The target was a UspA-like universal stress protein from Nostocales, with this sequence: MPNAQLPINMFNQILVSIDDSDMTQHVVDEAVSLAKATNGSLMFLHAISLYDNEPYFDPLFMESTILDSELHNEAQKKSLKVWEEFKQGKKNWLSSLCESAAYSGVKAEFTLNVGEASKMICDMARSWNADIIVIGRRGHRGLTELFLGSVSNYVIHHAPCSVLTVQRAILSDDVQR

The starting design was a 74-residue minibinder: SLEKQIEALKILLAALKVLLAILQREARWRKENGEDSEEVEEAVKKAANAVQATKDYIDFGEDILNSFEHARVD

This is the structural model for those sequences.
């Protein structure tokens, strides 16, 4: 038996930060490829943003209902339903990523939290003992995707482990000056 | 942000509780002094509803903040 395919004894606990961006599939694909190479496990982490206007929590609408108990009760039921459907949609999406990874022979799990993505990534890396974080590279101004997004920049500076930034191949004909 | 919106609701709640206390005292005074208290009693009901609704929305927002889901797919 050749041992040319011995597992790499590092990068076995792979934390993958994902969002709803166009980079998500690239991030997942690279993370799965890394896990195959290292015989490692994946943890998918998605942060539900605190900063977006959320359909399940609209204080302006809530203020319009506070003087009428029937309007309030209806609005509260609707807001709860919207939140639960939103959360379930995120859980279904993350479960499907884990199932796809399992189909490729890679063990995977997910975590879904509400909060600031950059801090949650670093905190999860510590608590789960990640030995590498895989994240997308975001944020450019017009010409290329060479600039780091605020989340990836924070993670690179504060992570307790190695960080792999995933970026899309840049078409040289379209973006080279 | 959700956190800032919850804090704003807490500020509103504090103001509404003060308003409710003022209205309740006015309603009692009118009743004890033989004055017509109907309009103030209606305002008390509305203020009490607003206090409870604001508290419910704060509780809902805090429940969202504390949401945490983890699952392993074997």
């Amino acid at each position: 038996m050749p041992n040319a395919q011995l597992p790499i004894n590092m990068f076995n606990q792979i934390l993958v930060s994902i969002d709803d961006s166009d980079m998500t599939q690239h991030v997942v694909d690279e993370a799965v490829s890394l896990a195959k190479a290292t015989n490692g496990s994946l943890m998918f982490l998605h942060a539900i943003s605190l900063y977006d206007n959320e359909p399940y929590f609209d204080p302006l609408f809530m203020e319009s209902t506070i003087l009428d108990s029937e309007l309030h009760n209806e609005a509260q039921k609707k807001s709860l339903k919207v939140w639960e459907e939103f959360k379930q949609g995120k859980k279904n999406w993350l479960s499907s990523l884990c199932e796809s990874a399992a189909y490729s022979g890679v063990k995977a799990e997910f975590t879904l939290n509400v909060g600031e993505a950059s801090k949650m990534i670093c905190d999860m890396a510590r608590s789960w003992n990640a030995d590498i974080i895989v994240i997308g590279r975001r944020g450019h101004r017009g010409l290329t995707e060479l600039f780091l997004g605020s989340v990836s920049n924070y993670v690179i500076h504060h992570a307790p482990c190695s960080v792999l930034t995933v970026q899309r191949a840049i078409l040289s004909d379209d973006v080279q000056r | 942000s959700l956190e800032k919106q919850i804090e704003a609701l807490k500020i509103l709640l504090a103001a509404l509780k003060v308003l409710l206390a003022i209205l309740q005292r006015e309603a009692r005074w009118r009743k004890e002094n033989g004055e017509d208290s109907e309009e103030v009693e209606e305002a008390v009901k509305k203020a009490a509803n607003a206090v409870q609704a604001t508290k419910d929305y704060i509780d809902f927002g805090e429940d969202i903040l504390n949401s945490f889901e983890h699952a392993r797919v074997d």

Let's begin with the site. The binder's two helices lay against a largely hydrophobic surface, including the target's loop residues Y56, F57 and I66 and its helical residues M62, H72, L80 and W83. A strand near the binder's end paired, backbone to backbone, with the target strand carrying F110 and L112. All the structures and binding outcomes here were computed, and none was measured. Each step edited the best design so far, which we'll call the parent.

## Step 1: L16A and I64R

With L16A and I64R in place, the binder was predicted to fall far short of the parent. L16 had only grazed the target's I66, whereas I64 had nestled among the target's Y56, F57, W83 and V114. A charge probably suited that hydrophobic patch poorly, but the variant could not be placed reliably, and the edits were not tested separately.

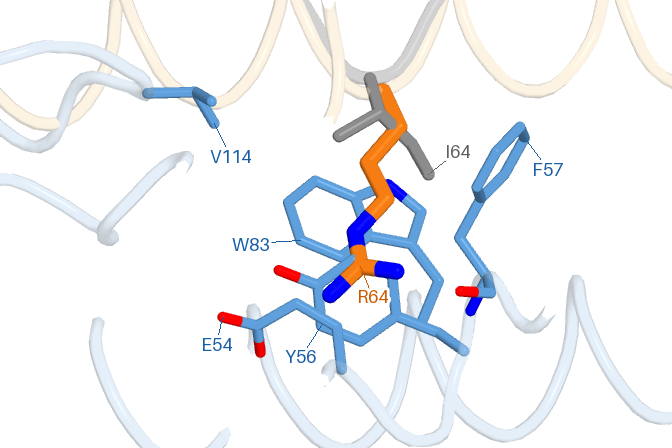
I64R, overlaid on the parent's pose, with the old side chain gray, the new one orange, and target residues including Y56, F57, W83 and V114 blue. These views use one predicted model apiece and draw its polar contacts as dashes; the text goes by what most predictions agree on, which may be fewer bonds.

## Step 2: Y57W

Y57W rendered the binder more potent in predicted binding. On the second helix, the tyrosine had rested against the target's M62, I66 and H72. Tryptophan kept M62 and H72 and reached the target's A75, Q76 and S79. Its broader ring plausibly covered that helical surface better, outweighing losses such as the backbone hydrogen bond from binder A50 to target I66. This became the parent.

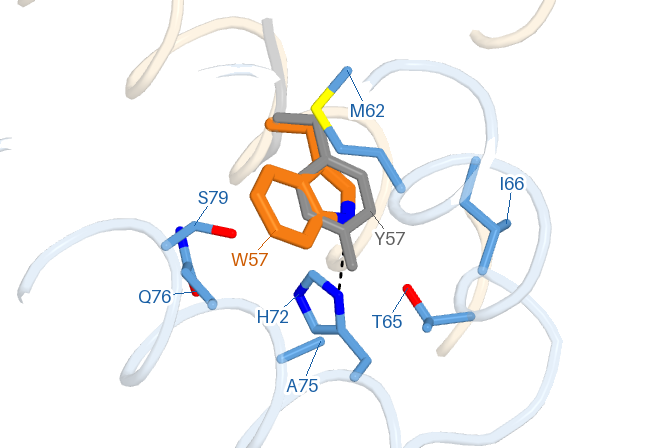
Y57W among target residues M62, H72, A75, Q76 and S79.

## Step 3: I64W

I64W made computed binding far weaker. In place of isoleucine's fit near the target's Y56 and W83, there was no dependable binding arrangement. Being hydrophobic was evidently not enough here, and tryptophan may simply have been too bulky.

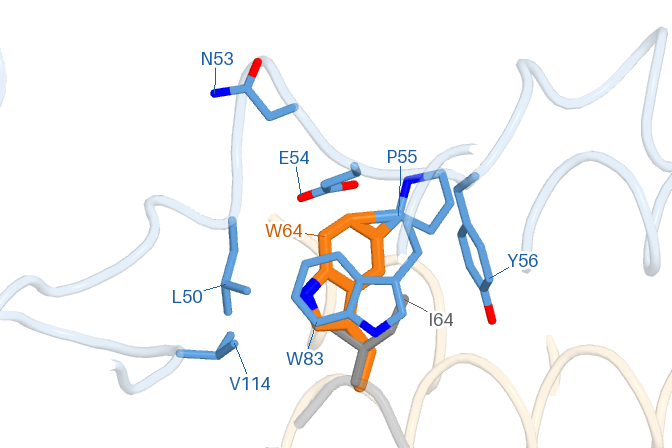
I64W near target residues Y56, W83 and V114.

## Step 4: L2I

With L2I, the binder was expected to bind about as tightly as before. At the start of the first helix, isoleucine still met the target's F57 but gave up leucine's packing and backbone hydrogen bond with the target's L50. That loss seemed to cost little, and the parent kept L2.

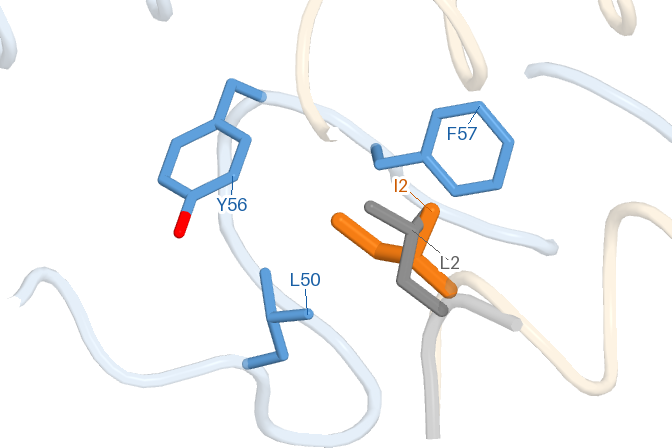
L2I beside target residues L50, Y56 and F57.

## Step 5: F68T and A71G

Carrying F68T and A71G, the binder improved on the parent in predicted binding. Both edits lay in its strand. Threonine traded phenylalanine's packing against the target's T111 and N113 for a hydrogen bond to N113. Glycine kept the backbone bond to the target's F110 while shedding alanine's packing there, and binder H70 gained a hydrogen bond to target T111. Smaller side chains may have let the strands settle together, though neither edit could claim the credit alone. Both were carried forward.

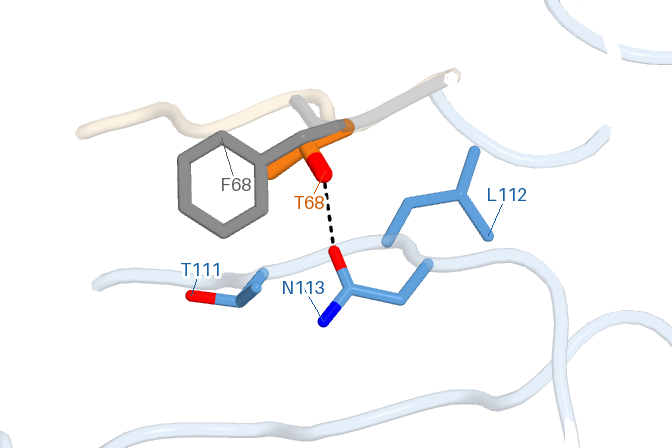
F68T alongside target residues T111, L112 and N113.

## Step 6: W57Y and T68D

Modelled binding after W57Y and T68D was weaker. Returning to tyrosine surrendered contact with the target's I66, A75, Q76 and S79. Aspartate still bonded to the target's N113 and added a hydrogen bond to the backbone of its V114. Given step 2, the smaller ring was the likelier cause.

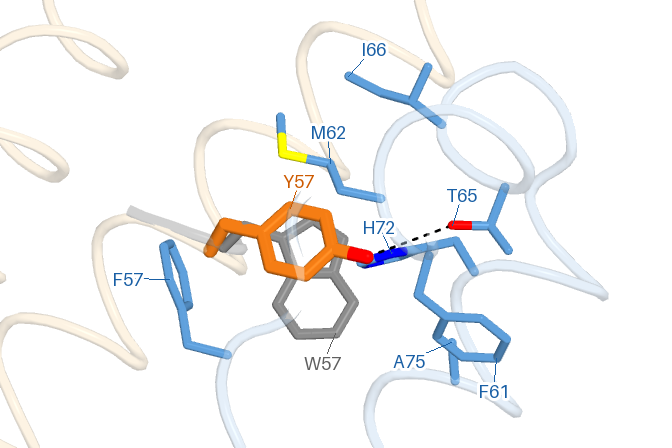
W57Y among target residues M62, T65, I66 and H72.

## Step 7: Q5V

With Q5V in place, the binder appeared in the prediction to roughly match the parent. On the first helix, valine leaned on the target's F57 and P59 just as glutamine had, suggesting that either side chain could supply this packing. The edit was not kept.

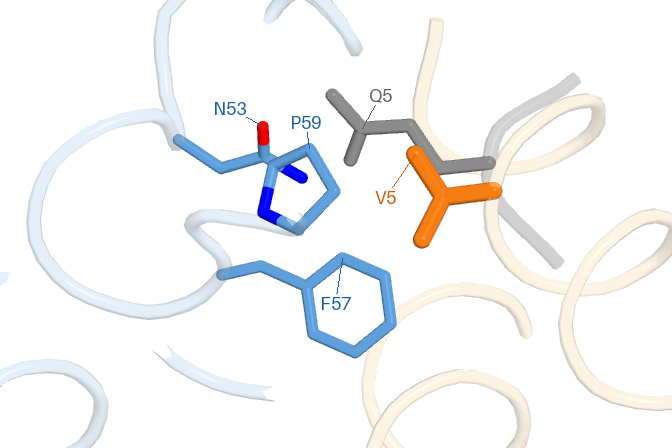
Q5V near target residues N53, F57 and P59.

## Step 8: E69R and G71L

E69R and G71L left the binder far less potent in computed binding, with no trustworthy placement on the target. In the parent's strand, E69 had formed salt bridges with the target's K87 and K91, while G71 bonded to the backbone of the target's F110. Arginine may have repelled the lysines, and leucine may have crowded the strand pairing. Either could have done the damage.

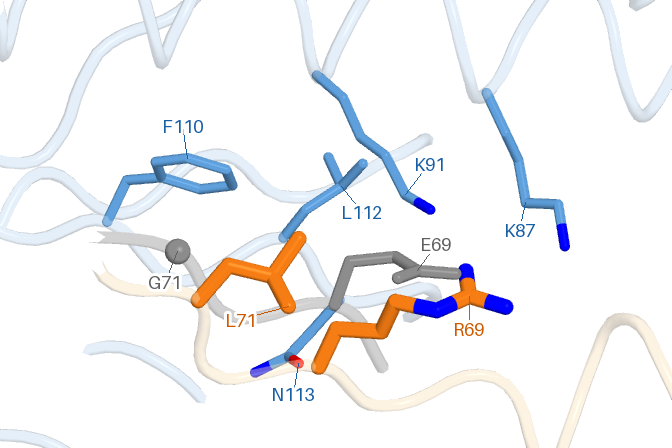
E69R and G71L with target residues K87, K91, F110 and L112.

## Step 9: L2K and F60L

Together, L2K and F60L made predicted binding weaker. On the second helix, F60 had pressed against the target's F57, S79, L80 and W83, whereas leucine only skimmed that region. Lysine lost the packing against the target's L50 but bonded to the backbone of its F57. Losing the aromatic ring was a plausible cause, although it was not isolated.

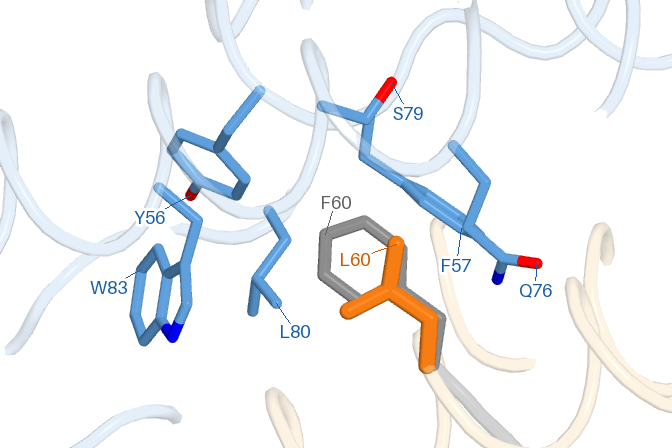
F60L facing target residues F57, S79, L80 and W83.

## Step 10: L9F and G61D

With L9F and G61D, the binder was expected to hold on about as tightly as the parent. Phenylalanine reached from the first helix to the target's P59 and M62, where leucine had made little contact, while aspartate stayed at the fringe. Meanwhile, binder L2 lost target F57 and binder I64 lost target Y56. Gains and losses perhaps cancelled, and neither edit was kept.

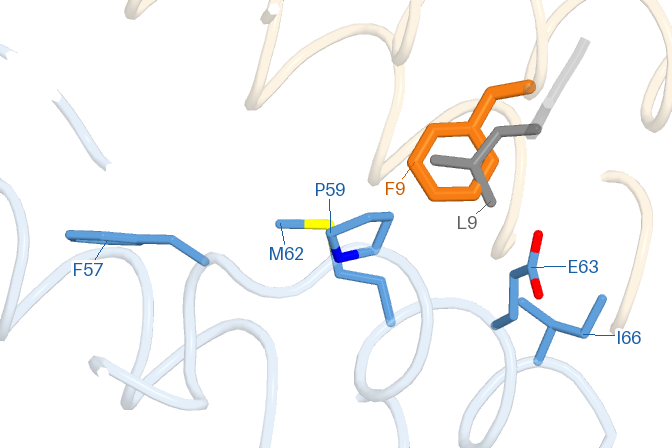
L9F near target residues F57, P59 and M62.

## Step 11: Q5V and I64E

Carrying Q5V and I64E, the binder was severely impaired in predicted binding, and no convincing complex emerged. Q5V alone had been neutral on this same parent, so suspicion fell on I64E. It presumably put a charge where isoleucine had lain against the target's aromatic Y56 and W83.

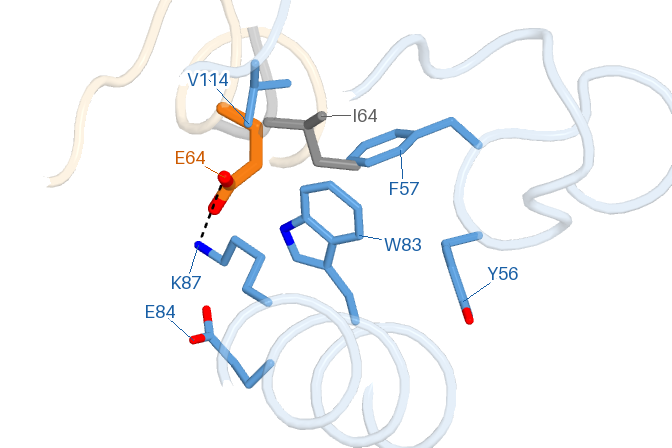
I64E among target residues Y56, F57, W83 and V114.

## Step 12: G71V

Computed binding after G71V was weaker. Valine kept the backbone bond to the target's F110 and even added packing there. Nearby, however, binder E69 lost its packing against target K87 and L112, and binder H70 lost its hydrogen bond to target T111. The branched side chain seemed to gain its contact at its neighbours' expense.

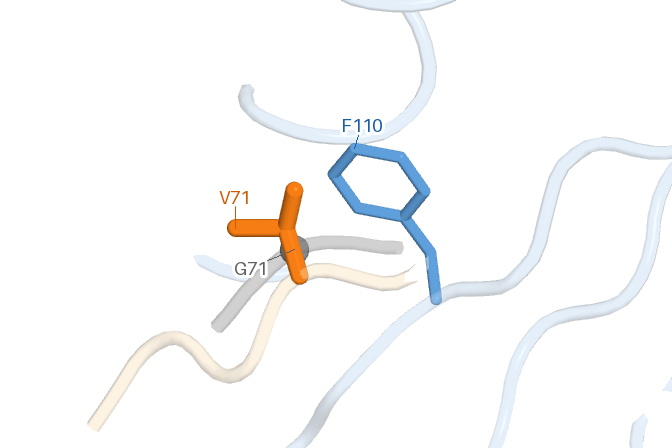
G71V beside target residue F110.

## Step 13: W57L and T68D

With W57L and T68D in place, the binder was predicted to underperform the parent. Leucine retained the target's M62 and H72 but lacked tryptophan's reach to I66, A75, Q76 and S79. Aspartate made the same contacts as in step 6. Reduced coverage again offered an explanation, though T68D was never tried alone.

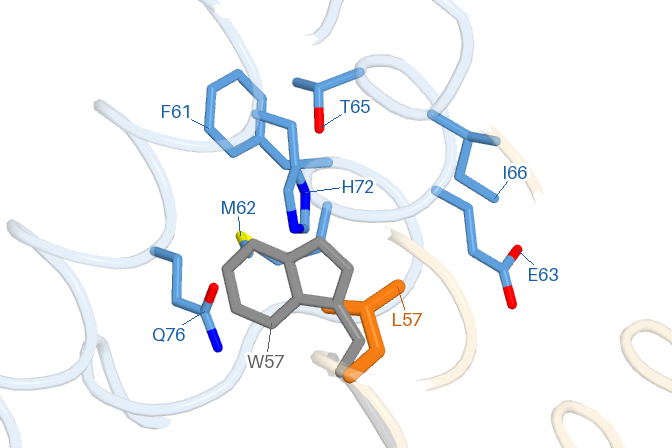
W57L among target residues M62, I66, H72 and Q76.

## Step 14: I22L and T54V

I22L and T54V rendered the binder far more potent in modelled binding. On the second helix, threonine had only brushed the target's I66, whereas valine, with a methyl in place of the hydroxyl, settled against the target's M62. Binder Q5 also gained a hydrogen bond to target N53, and binder L9 and K46 met target P59 and L67, respectively.

Position 22, on the first helix, made no lasting target contact before or after. A better hydrophobic match at position 54 was therefore the natural reading, but an effect of L22 on the binder's fold remained possible. Both edits entered the parent.

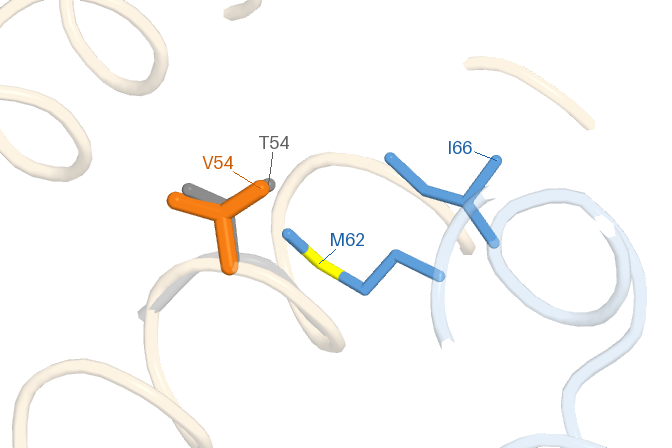
T54V beside target residues M62 and I66.

## Step 15: V54T and W57M

V54T and W57M made predicted binding far weaker. Threonine gave up valine's packing against the target's M62. Tryptophan had by now spanned the target's F57, D58, P59, M62, Q76 and S79, while methionine met only its M62 and E63. Thinning the hydrophobic surface on adjacent helical turns probably accounted for the drop.

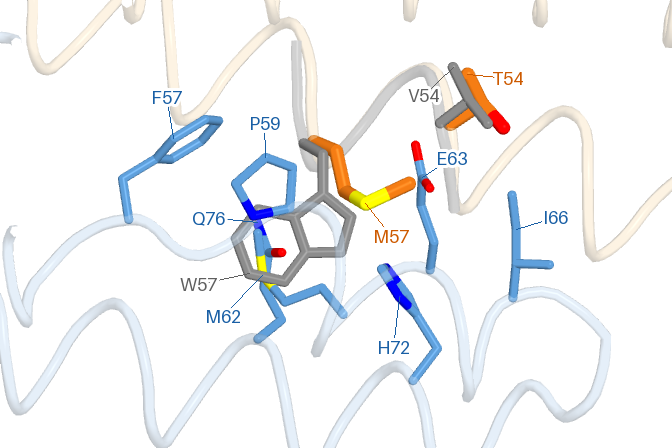
W57M and V54T with target residues F57, P59, M62, E63 and I66.

## Step 16: H70N

With H70N, the binder was expected to bind less tightly. Asparagine preserved this strand position's hydrogen bond to the target's T111 but lost histidine's packing against it, and binder V54 slipped off target M62. The ring apparently offered something that hydrogen bonding alone did not.

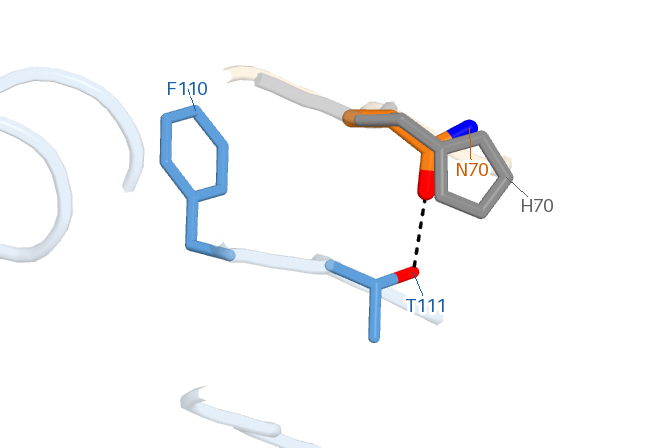
H70N alongside target residues F110 and T111.

## Step 17: A53G

Carrying A53G, the binder fell far below the parent in computed binding. Alanine had tucked against the target's I66 and H72, which glycine scarcely reached. Binder A50 also lost its backbone bond to target I66, and binder V54 lost target M62. Removing the methyl probably left a gap, and glycine's flexibility may have loosened the second helix.

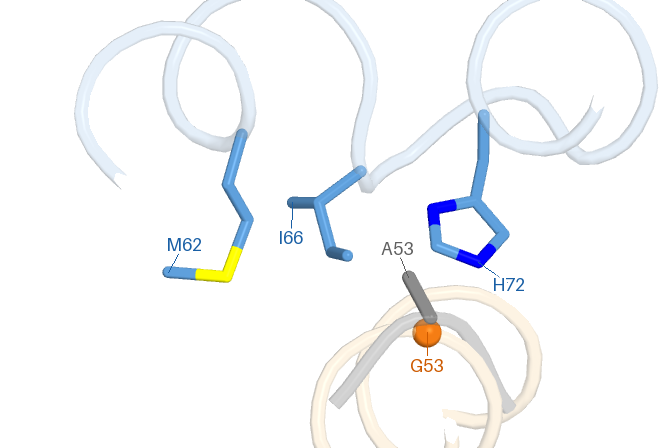
A53G near target residues M62, I66 and H72.

## Step 18: F60W and G61M

Predicted binding after F60W and G61M was far weaker. Tryptophan kept the target's L80 and W83 but lost its F57 and S79, and methionine found no stable partner on the target. On the binder's first helix, L2 and Q5 lost their hydrogen bonds to target L50 and N53. Extra bulk from either edit may have shifted how the helices sat.

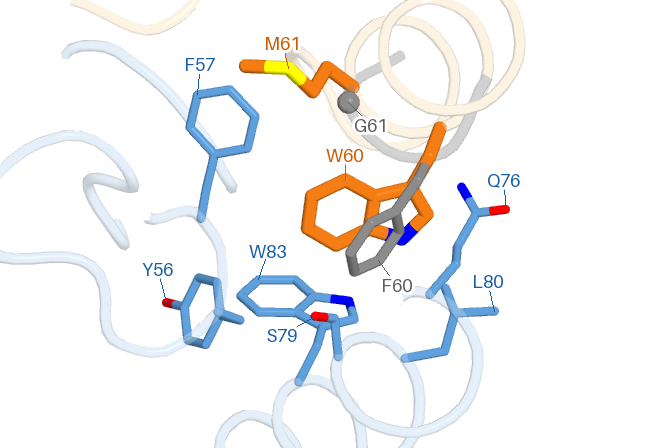
F60W and G61M with target residues F57, S79, L80 and W83.

## The resulting design

The best design came from step 14 and was predicted to bind far better than the start, with a confidently modelled interface. It carried I22L, T54V, Y57W, F68T and A71G: SLEKQIEALKILLAALKVLLALLQREARWRKENGEDSEEVEEAVKKAANAVQAVKDWIDFGEDILNSTEHGRVD

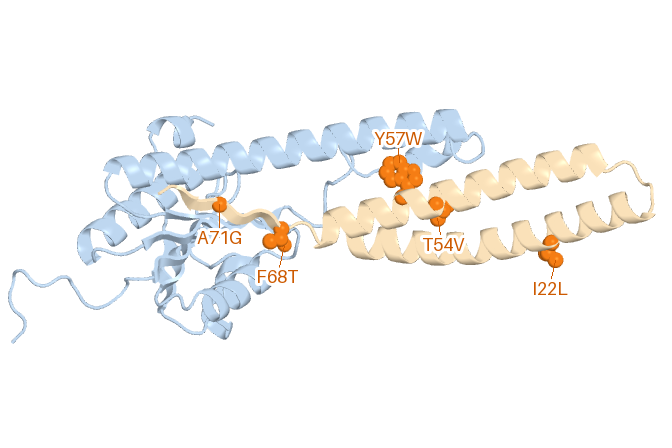
The whole final complex, with the target pale blue, the binder pale orange, and side chains that differ from the start as orange spheres.

So what did this target want from a binder? Above all, the predictions favored a closely fitted hydrophobic face on the binder's second helix. That meant a small alanine at 53 against target I66 and H72, valine at 54 against target M62, and a broad tryptophan at 57. Further along, it meant phenylalanine at 60 and isoleucine at 64 around target F57 and W83. The first helix seemed more forgiving, tolerating L2I and Q5V.

Along the binder's strand, the predictions favored backbone pairing supported by glutamate at 69 facing target K87 and K91, histidine at 70 against target T111, and the combination of threonine at 68 with glycine at 71.

They argued most directly against charge or great bulk at binder position 64, glycine at 53, asparagine at 70 and a branched side chain at 71. With less certainty, because the edits came in pairs, they also disfavored a positive charge at 69, leucine or methionine at 57, and either shrinking or enlarging the phenylalanine at 60.